Engineer: An arginine on one of the target's strands sits between a glutamate and a tyrosine, facing our antibody Fv. The target is a T9SS type A sorting domain-containing protein from an Ignavibacteria bacterium, possibly just one domain of it.

The target sequence is MLENFPNPFNPSTNIRFELLRRDKIELRVYDMLGNLVDVVYSGFLNAGTHDFKWNAKNVASGVYVCKIYTGGLSYGRKMMLIK

The starting Fv is VH: EVQLVESGGGLVQPGGSLRLSCAASGFTISSAAMSWVRQAPGKGLEWVANIIPVSGNTYYLDSLKGRFTISRDNAKNSLYLQMNSLRAEDTAVYYCARRVVPRSRSKFPWGQGTLVTVSS VL: DIQMTQSPSSLSASVGDRVTITCRASQGINDELAWYQQKPGKAPKLLLYAADKLESGVPSRFSGSGSGTDFTLTISSLQPEDFATYYCQQFFITPHTFGQGTKVEIK

The predicted pose of the binder on its target:
Amino acid sequence: MLENFPNPFNPSTNIRFELLRRDKIELRVYDMLGNLVDVVYSGFLNAGTHDFKWNAKNVASGVYVCKIYTGGLSYGRKMMLIK
Amino acid sequence: EVQLVESGGGLVQPGGSLRLSCAASGFTISSAAMSWVRQAPGKGLEWVANIIPVSGNTYYLDSLKGRFTISRDNAKNSLYLQMNSLRAEDTAVYYCARRVVPRSRSKFPWGQGTLVTVSS
Amino acid sequence: DIQMTQSPSSLSASVGDRVTITCRASQGINDELAWYQQKPGKAPKLLLYAADKLESGVPSRFSGSGSGTDFTLTISSLQPEDFATYYCQQFFITPHTFGQGTKVEIK
Repeated sequence: MLENFPNPFNPSTNIRFELLRRDKIELRVYDMLGNLVDVVYSGFLNAGTHDFKWNAKNVASGVYVCKIYTGGLSYGRKMMLIK
Repeated sequence: EVQLVESGGGLVQPGGSLRLSCAASGFTISSAAMSWVRQAPGKGLEWVANIIPVSGNTYYLDSLKGRFTISRDNAKNSLYLQMNSLRAEDTAVYYCARRVVPRSRSKFPWGQGTLVTVSS
Repeated sequence: DIQMTQSPSSLSASVGDRVTITCRASQGINDELAWYQQKPGKAPKLLLYAADKLESGVPSRFSGSGSGTDFTLTISSLQPEDFATYYCQQFFITPHTFGQGTKVEIK
């Protein structure tokens, strides 16, 4: 399960997800036009609940999508930045 | 008119250092994920490094960690590759490129490449 | 690391032929794959991204398909300017590995 709080946020939010098995993952943030804004984490993580802080400095207010890439799949969640 | 232009290649002795530059025009380099990719003479393409927008996090081919450093200068709209402790196997054409992003409507240019030759 | 295996390593074909090149990932990469064309002495040119999205200015005879591990680049009617080496690259996770290349030659 992928979630973030607070939402809306300014300028940082905590992104939480659960990983069912150890895997090499990538956590990315995109804008609504599909541009890659940031890669919050890339590397191996053990199974369990993981939390990553995203600090949205130098980006405009708006809707962003965080996506977790794992096991050849991706899962996304909208996040609202209100500055 | 999106363009990347590399410079700084040349002949260097083993153990030497070289800094490659890549000037970007038509887009803001700090808002893009940028890559260096190299190609040894007569060989295939090899990804070298990325730098990420916003965070500025960097990722490298494992064999190059500690010797190569990717960086950018946002004021000059330029990407760099610092190469230290050079070896003969680092001889290649080095390209800068904007990392391809699925679903993005951006352009993903490559530079023309700059040749680095590591030889006595 | 994700290994990208291209098939064939080389091929010869005539102008007008339909040409198919495959790329297989050692693990799932979703649609995080690009195809490039490279002519001798030139920089690679992006043809397709997201497995099947055509880059602007690329002729429509180029098409891509696949998701997961198996991907195909197709040239529907080979033209003289299509002699080149073709590479796939995955962007699912670093290192962003390339296939070894497929050289397309005219008979």

How do they meet?

Analyst: Every structure and binding verdict here is computed, and none is measured. Numbering runs sequentially along each chain, with H: for heavy, L: for light and no prefix for the target. That arginine, R28, forms a salt bridge with L:E32 and hydrogen-bonds to the CDR-L3 backbone. CDR-H2 lies along V37 to V39, and CDR-H3 reaches N35 and L36. Each variant is compared with the parent sequence, the best design so far.

Engineer: True or false: H:N57→I with H:S106→T strengthens binding.

Analyst: False; predicted binding is far weaker. In the parent, H:N57 in CDR-H2 grazes V39 and V40, and H:S106 in CDR-H3 hydrogen-bonds to N35. Both replacements are β-branched and might crowd their loops, but the variant has no reliable pose to show this.

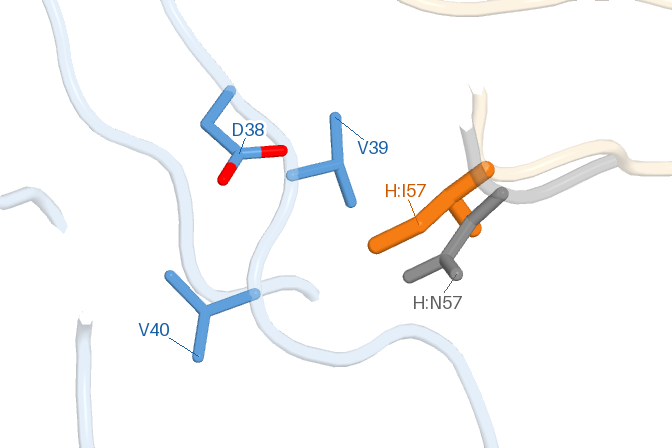
H:N57→I laid onto the parent pose near D38, V39 and V40, with the old side chain gray, the new one orange and target residues blue. Each close-up shows one of several predicted models, with close polar atoms joined by dashes; the text goes by what most predictions agree on, which may be fewer bonds.

Engineer: Do H:S106→N and L:F92→Y make this a weaker binder?

Analyst: No, a stronger one in the prediction, and both join the parent sequence. H:N106 keeps the hydrogen bond to N35. In CDR-L3, L:Y92 still rests on Y69 and G72 and adds hydrogen bonds to the T70, G72 and L73 backbone. A hydroxyl suits that turn's exposed peptide groups, though the credit may be shared.

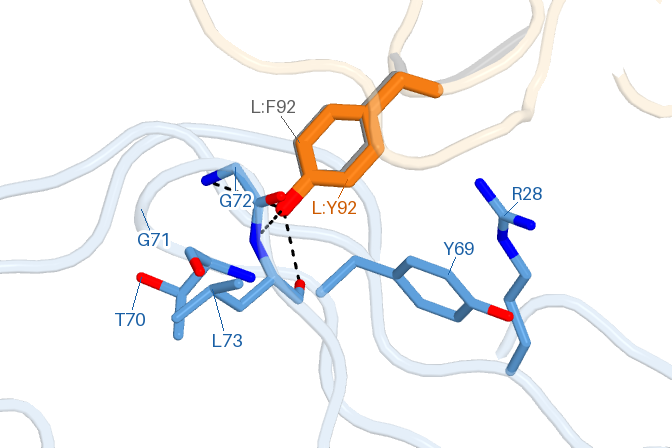
L:F92→Y with R28 and Y69 through L73.

Engineer: Are L:Y92→A and L:T94→Y likely to strengthen binding?

Analyst: No, they probably weaken it greatly. Alanine keeps the backbone bond to R28 but gives up the packing and hydrogen bonds around the turn. Further along CDR-L3, L:Y94 gains contact with E26 and S42, so I suspect the missing ring at L:92.

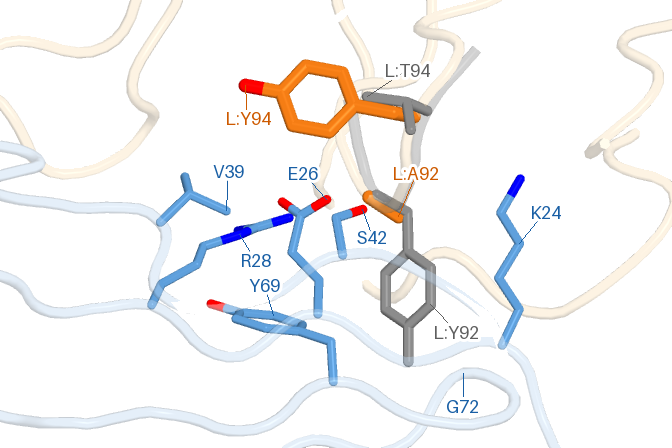
L:Y92→A and L:T94→Y with K24, E26, R28, S42, Y69 and G72.

Engineer: Can I order H:S55→L with L:E32→M without worrying about losing binding?

Analyst: No, predicted binding drops sharply, and no trustworthy pose emerges. H:S55 in CDR-H2 hydrogen-bonds to D38, and L:E32 in CDR-L1 pairs with R28. Both charged target residues would be left facing nonpolar side chains.

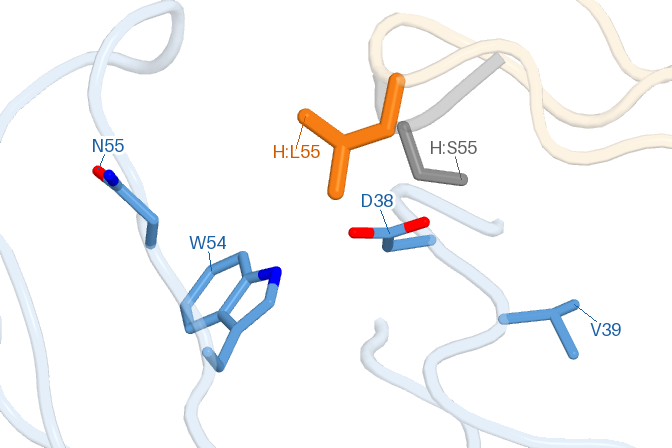
H:S55→L laid onto the parent pose near D38 and V39.

Engineer: True or false: H:Y59→Q with L:Y92→N strengthens binding.

Analyst: False; modelled binding gets much weaker. In CDR-H2, H:Q59 trades packing against V39 and S42 for a hydrogen bond to E26. L:N92 retains only the backbone bond to R28. Small amides apparently cannot cover the surface these rings do.

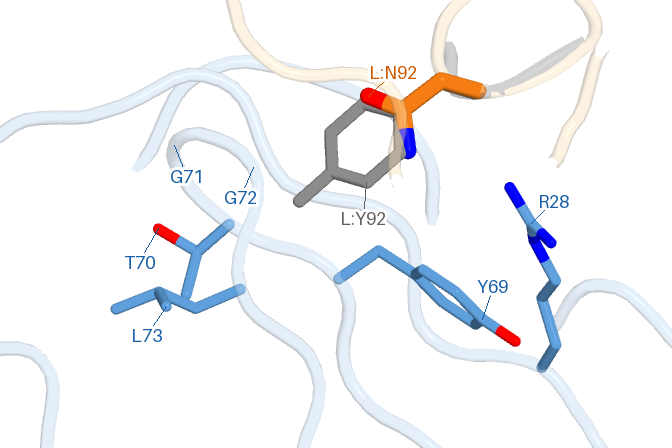
L:Y92→N with R28 and Y69 through L73.

Engineer: Do L:G28→S and L:E32→M make this a weaker binder?

Analyst: Yes, far weaker by prediction, with no dependable pose. L:G28 in CDR-L1 only brushes G72, while methionine again removes the charge opposite R28. That recurrence suggests the salt bridge matters, although L:E32→M never appears alone.

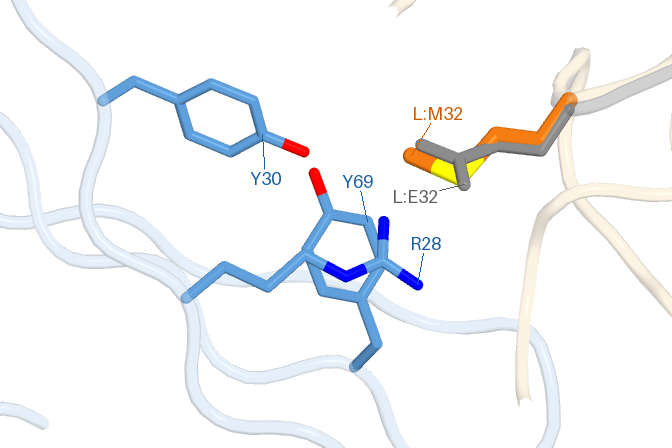
L:E32→M with R28, Y30 and Y69.

Engineer: Are H:I52→M and H:Y59→F likely to strengthen binding?

Analyst: No, they are probably neutral, so the parent stays. In CDR-H2, H:M52 lies against D38 and V39 as isoleucine does, and H:F59 still covers V39 and S42. Hydrophobic bulk seems to suffice, with the tyrosine hydroxyl dispensable.

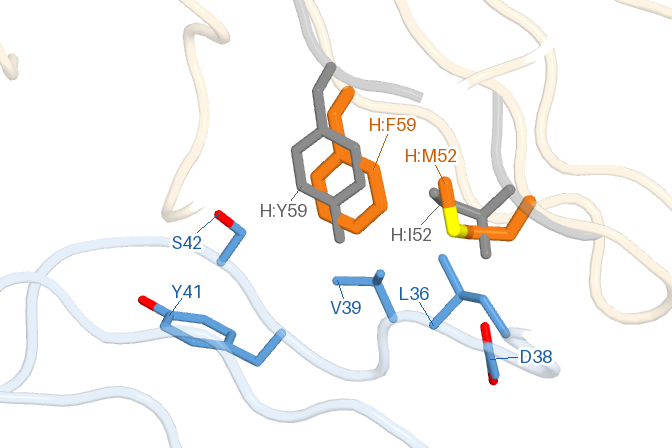
H:I52→M and H:Y59→F with L36, D38, V39 and S42.

Engineer: Can I order H:R99→V with L:N30→Y without losing binding?

Analyst: No, binding likely drops. Valine removes a positive charge near R28, but also CDR-H3's contact with L36 from that position. In CDR-L1, tyrosine loses the asparagine's hydrogen bond to S74 and only skims the surface. Either loss could outweigh the reduced repulsion.

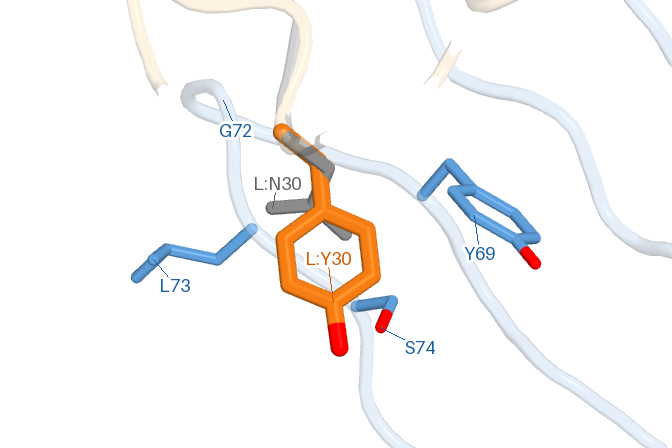
L:N30→Y with Y69, G72, L73 and S74.

Engineer: True or false: H:S55→R with L:T94→F strengthens binding.

Analyst: True, predicted binding improves, and both are carried forward. H:R55 turns hydrogen bonding with D38 into a salt bridge and reaches the V39 backbone. L:F94 keeps the backbone bond to K24 and lays its ring against E26 and S42. Tyrosine makes those contacts too, which fits blaming L:Y92→A earlier.

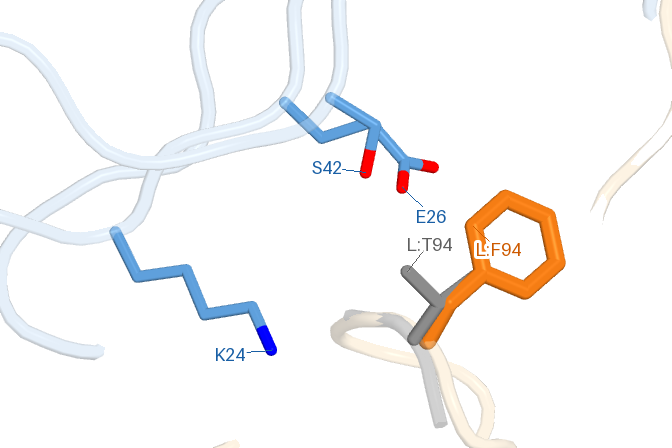
L:T94→F with K24, E26 and S42.

Engineer: Do L:N30→Q and L:F91→W make this a weaker binder?

Analyst: Yes, weaker as modelled. L:Q30 still bonds to S74 and now touches L73, but loses the backbone bond to G72. In CDR-L3, L:W91 keeps its backbone bond to R28, so the larger ring adds no contact. Elsewhere, H:V101 leaves L36. These changes don't single out a cause.

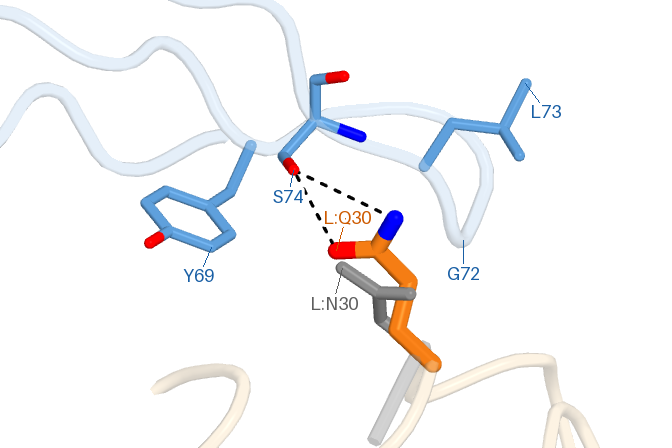
L:N30→Q with Y69, G72, L73 and S74.

Engineer: Are H:R55→S and H:R103→G likely to strengthen binding?

Analyst: No, they probably weaken it. Glycine removes a CDR-H3 charge close to K67, which ought to relieve repulsion, though it may loosen the loop. Serine keeps a hydrogen bond to D38 but forfeits the salt bridge and the V39 bond, plausibly the greater cost.

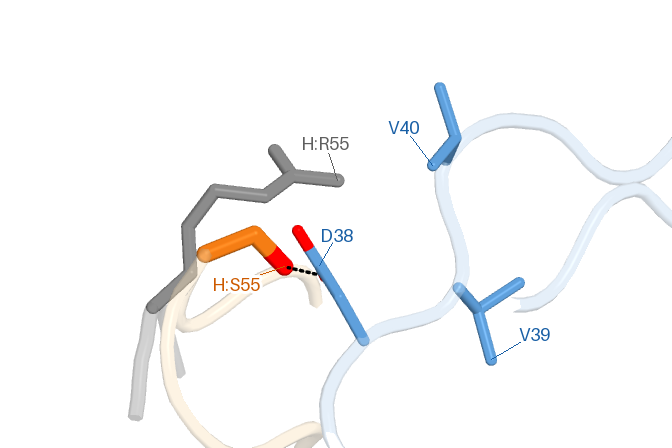
H:R55→S with D38, V39 and V40.

Engineer: Can I order H:I52→D with L:N30→H without losing binding?

Analyst: No, expect a steep drop, with no credible pose. Aspartate would put a negative charge where isoleucine packs against D38 and V39, inviting repulsion. Histidine may also disturb the bonds L:N30 makes to G72 and S74.

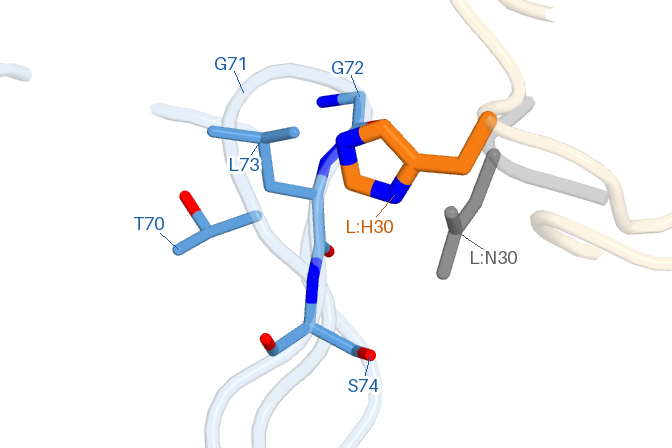
L:N30→H laid onto the parent pose near T70 through S74.

Engineer: True or false: H:N57→H with L:F94→H strengthens binding.

Analyst: False; computed binding gets weaker. H:H57 loses the hydrogen bond to the V39 backbone. L:H94 bonds to E26 instead of packing on E26 and S42, and H:R99 loses its salt bridge to E26. The new polar contact seems poor compensation.

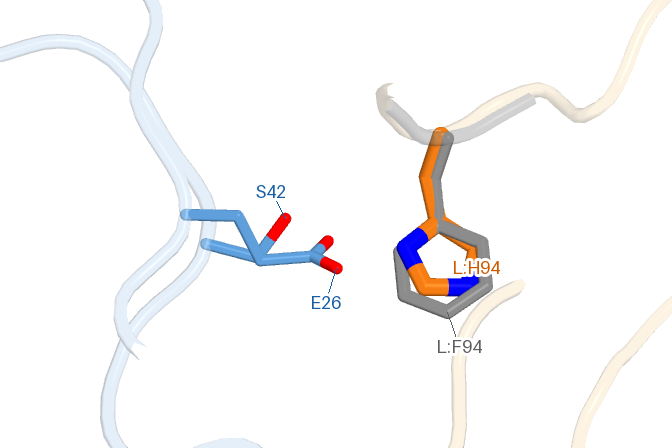
L:F94→H with E26 and S42.

Engineer: Do H:N57→K and L:N30→V make this a weaker binder?

Analyst: No, predicted binding is about the same, and the parent stands. H:K57 donates hydrogen bonds to the V39 and V40 backbone, while L:V30 swaps its polar contacts for packing on L73. So asparagine is not essential at either position, although a gain could be masking a loss.

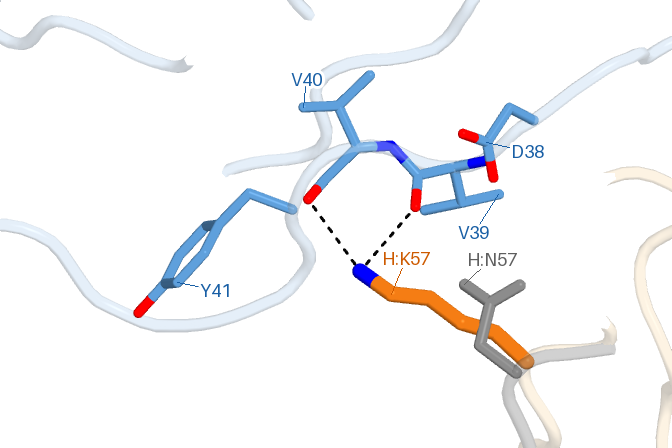
H:N57→K with D38, V39, V40 and Y41.

Engineer: Are H:V101→L and L:I93→L likely to strengthen binding?

Analyst: Yes, likely, and both enter the parent sequence. In CDR-H3, H:L101 shifts its packing from Y30 and L36 to N35 and L36. In CDR-L3, L:L93 touches I25 as well as K24, and H:I52 also gains L36. Leucine's shape may fit these surfaces more closely, but the contributions can't be separated.

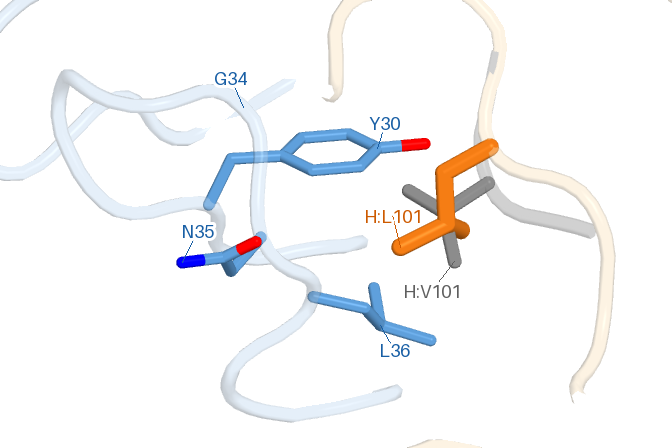
H:V101→L with Y30, G34, N35 and L36.

Engineer: Can I order H:R55→W with L:F91→L without losing binding?

Analyst: No, predicted binding falls a long way, and the pose is unresolved. Tryptophan cannot form arginine's salt bridge with D38. L:F91 bonds to R28 through its backbone, so any harm from leucine is probably indirect, perhaps through loop shape.

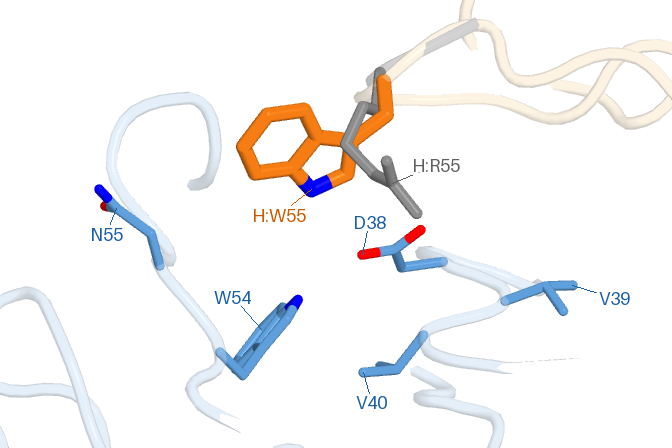
H:R55→W laid onto the parent pose near D38, V39 and V40.

Engineer: True or false: H:P53→L with H:R55→N strengthens binding.

Analyst: False; the prediction is weaker binding. In CDR-H2, H:L53 touches L36 and V37 just as proline does. H:N55 offers D38 only a neutral hydrogen bond and misses the V39 backbone. As with serine, the lost charge is the likelier explanation.

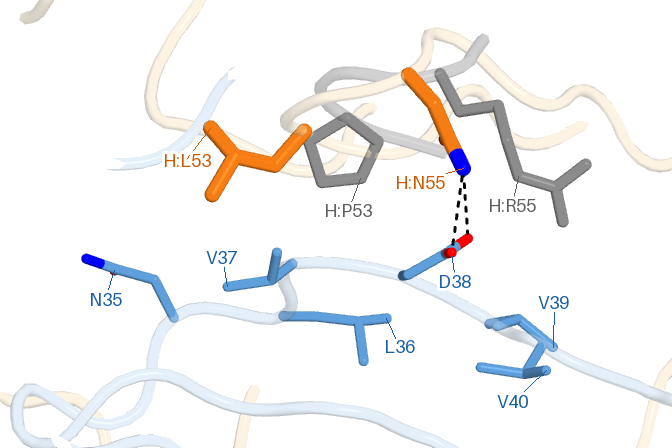
H:P53→L and H:R55→N with N35 through V40.

Engineer: Which design comes out best overall?

Analyst: The one combining H:S55→R, H:V101→L, H:S106→N, L:F92→Y, L:I93→L and L:T94→F. It has a confidently modelled interface and is predicted to bind far better than the start.

Its sequence is VH: EVQLVESGGGLVQPGGSLRLSCAASGFTISSAAMSWVRQAPGKGLEWVANIIPVRGNTYYLDSLKGRFTISRDNAKNSLYLQMNSLRAEDTAVYYCARRVLPRSRNKFPWGQGTLVTVSS VL: DIQMTQSPSSLSASVGDRVTITCRASQGINDELAWYQQKPGKAPKLLLYAADKLESGVPSRFSGSGSGTDFTLTISSLQPEDFATYYCQQFYLFPHTFGQGTKVEIK

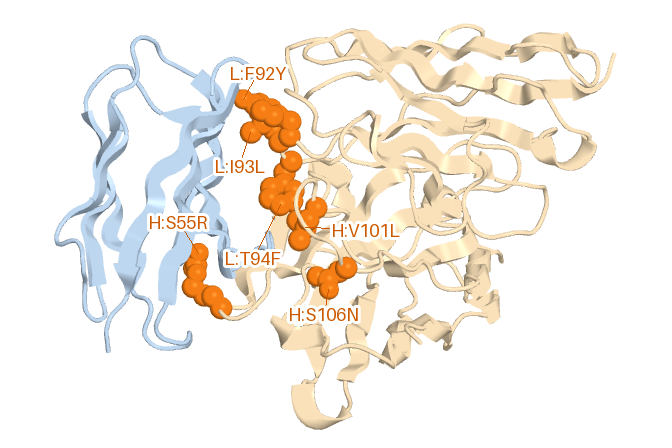
The whole final complex, with the target pale blue, the binder pale orange and side chains that differ from the start as orange spheres.

Engineer: What does this target want from a binder?

Analyst: The predictions favor complementary charges, with H:R55 opposite D38 and L:E32 opposite R28. They favor tyrosine at L:92, to cover Y69 and hydrogen-bond to the neighboring turn, and aromatic rings at H:59 and L:94 around S42. Hydrophobic side chains suit H:52, H:101 and L:93, while hydrogen-bonding ones suit H:57 by the V39 backbone and H:106 by N35.

They disfavor shrinking L:92, neutralizing H:55 or L:32, putting an acid beside D38, and replacing the interface rings with polar groups. Removing H:R99 or H:R103 to relieve repulsion brings no predicted gain in these variants. Since every mutation comes paired, each preference for a single position remains an inference.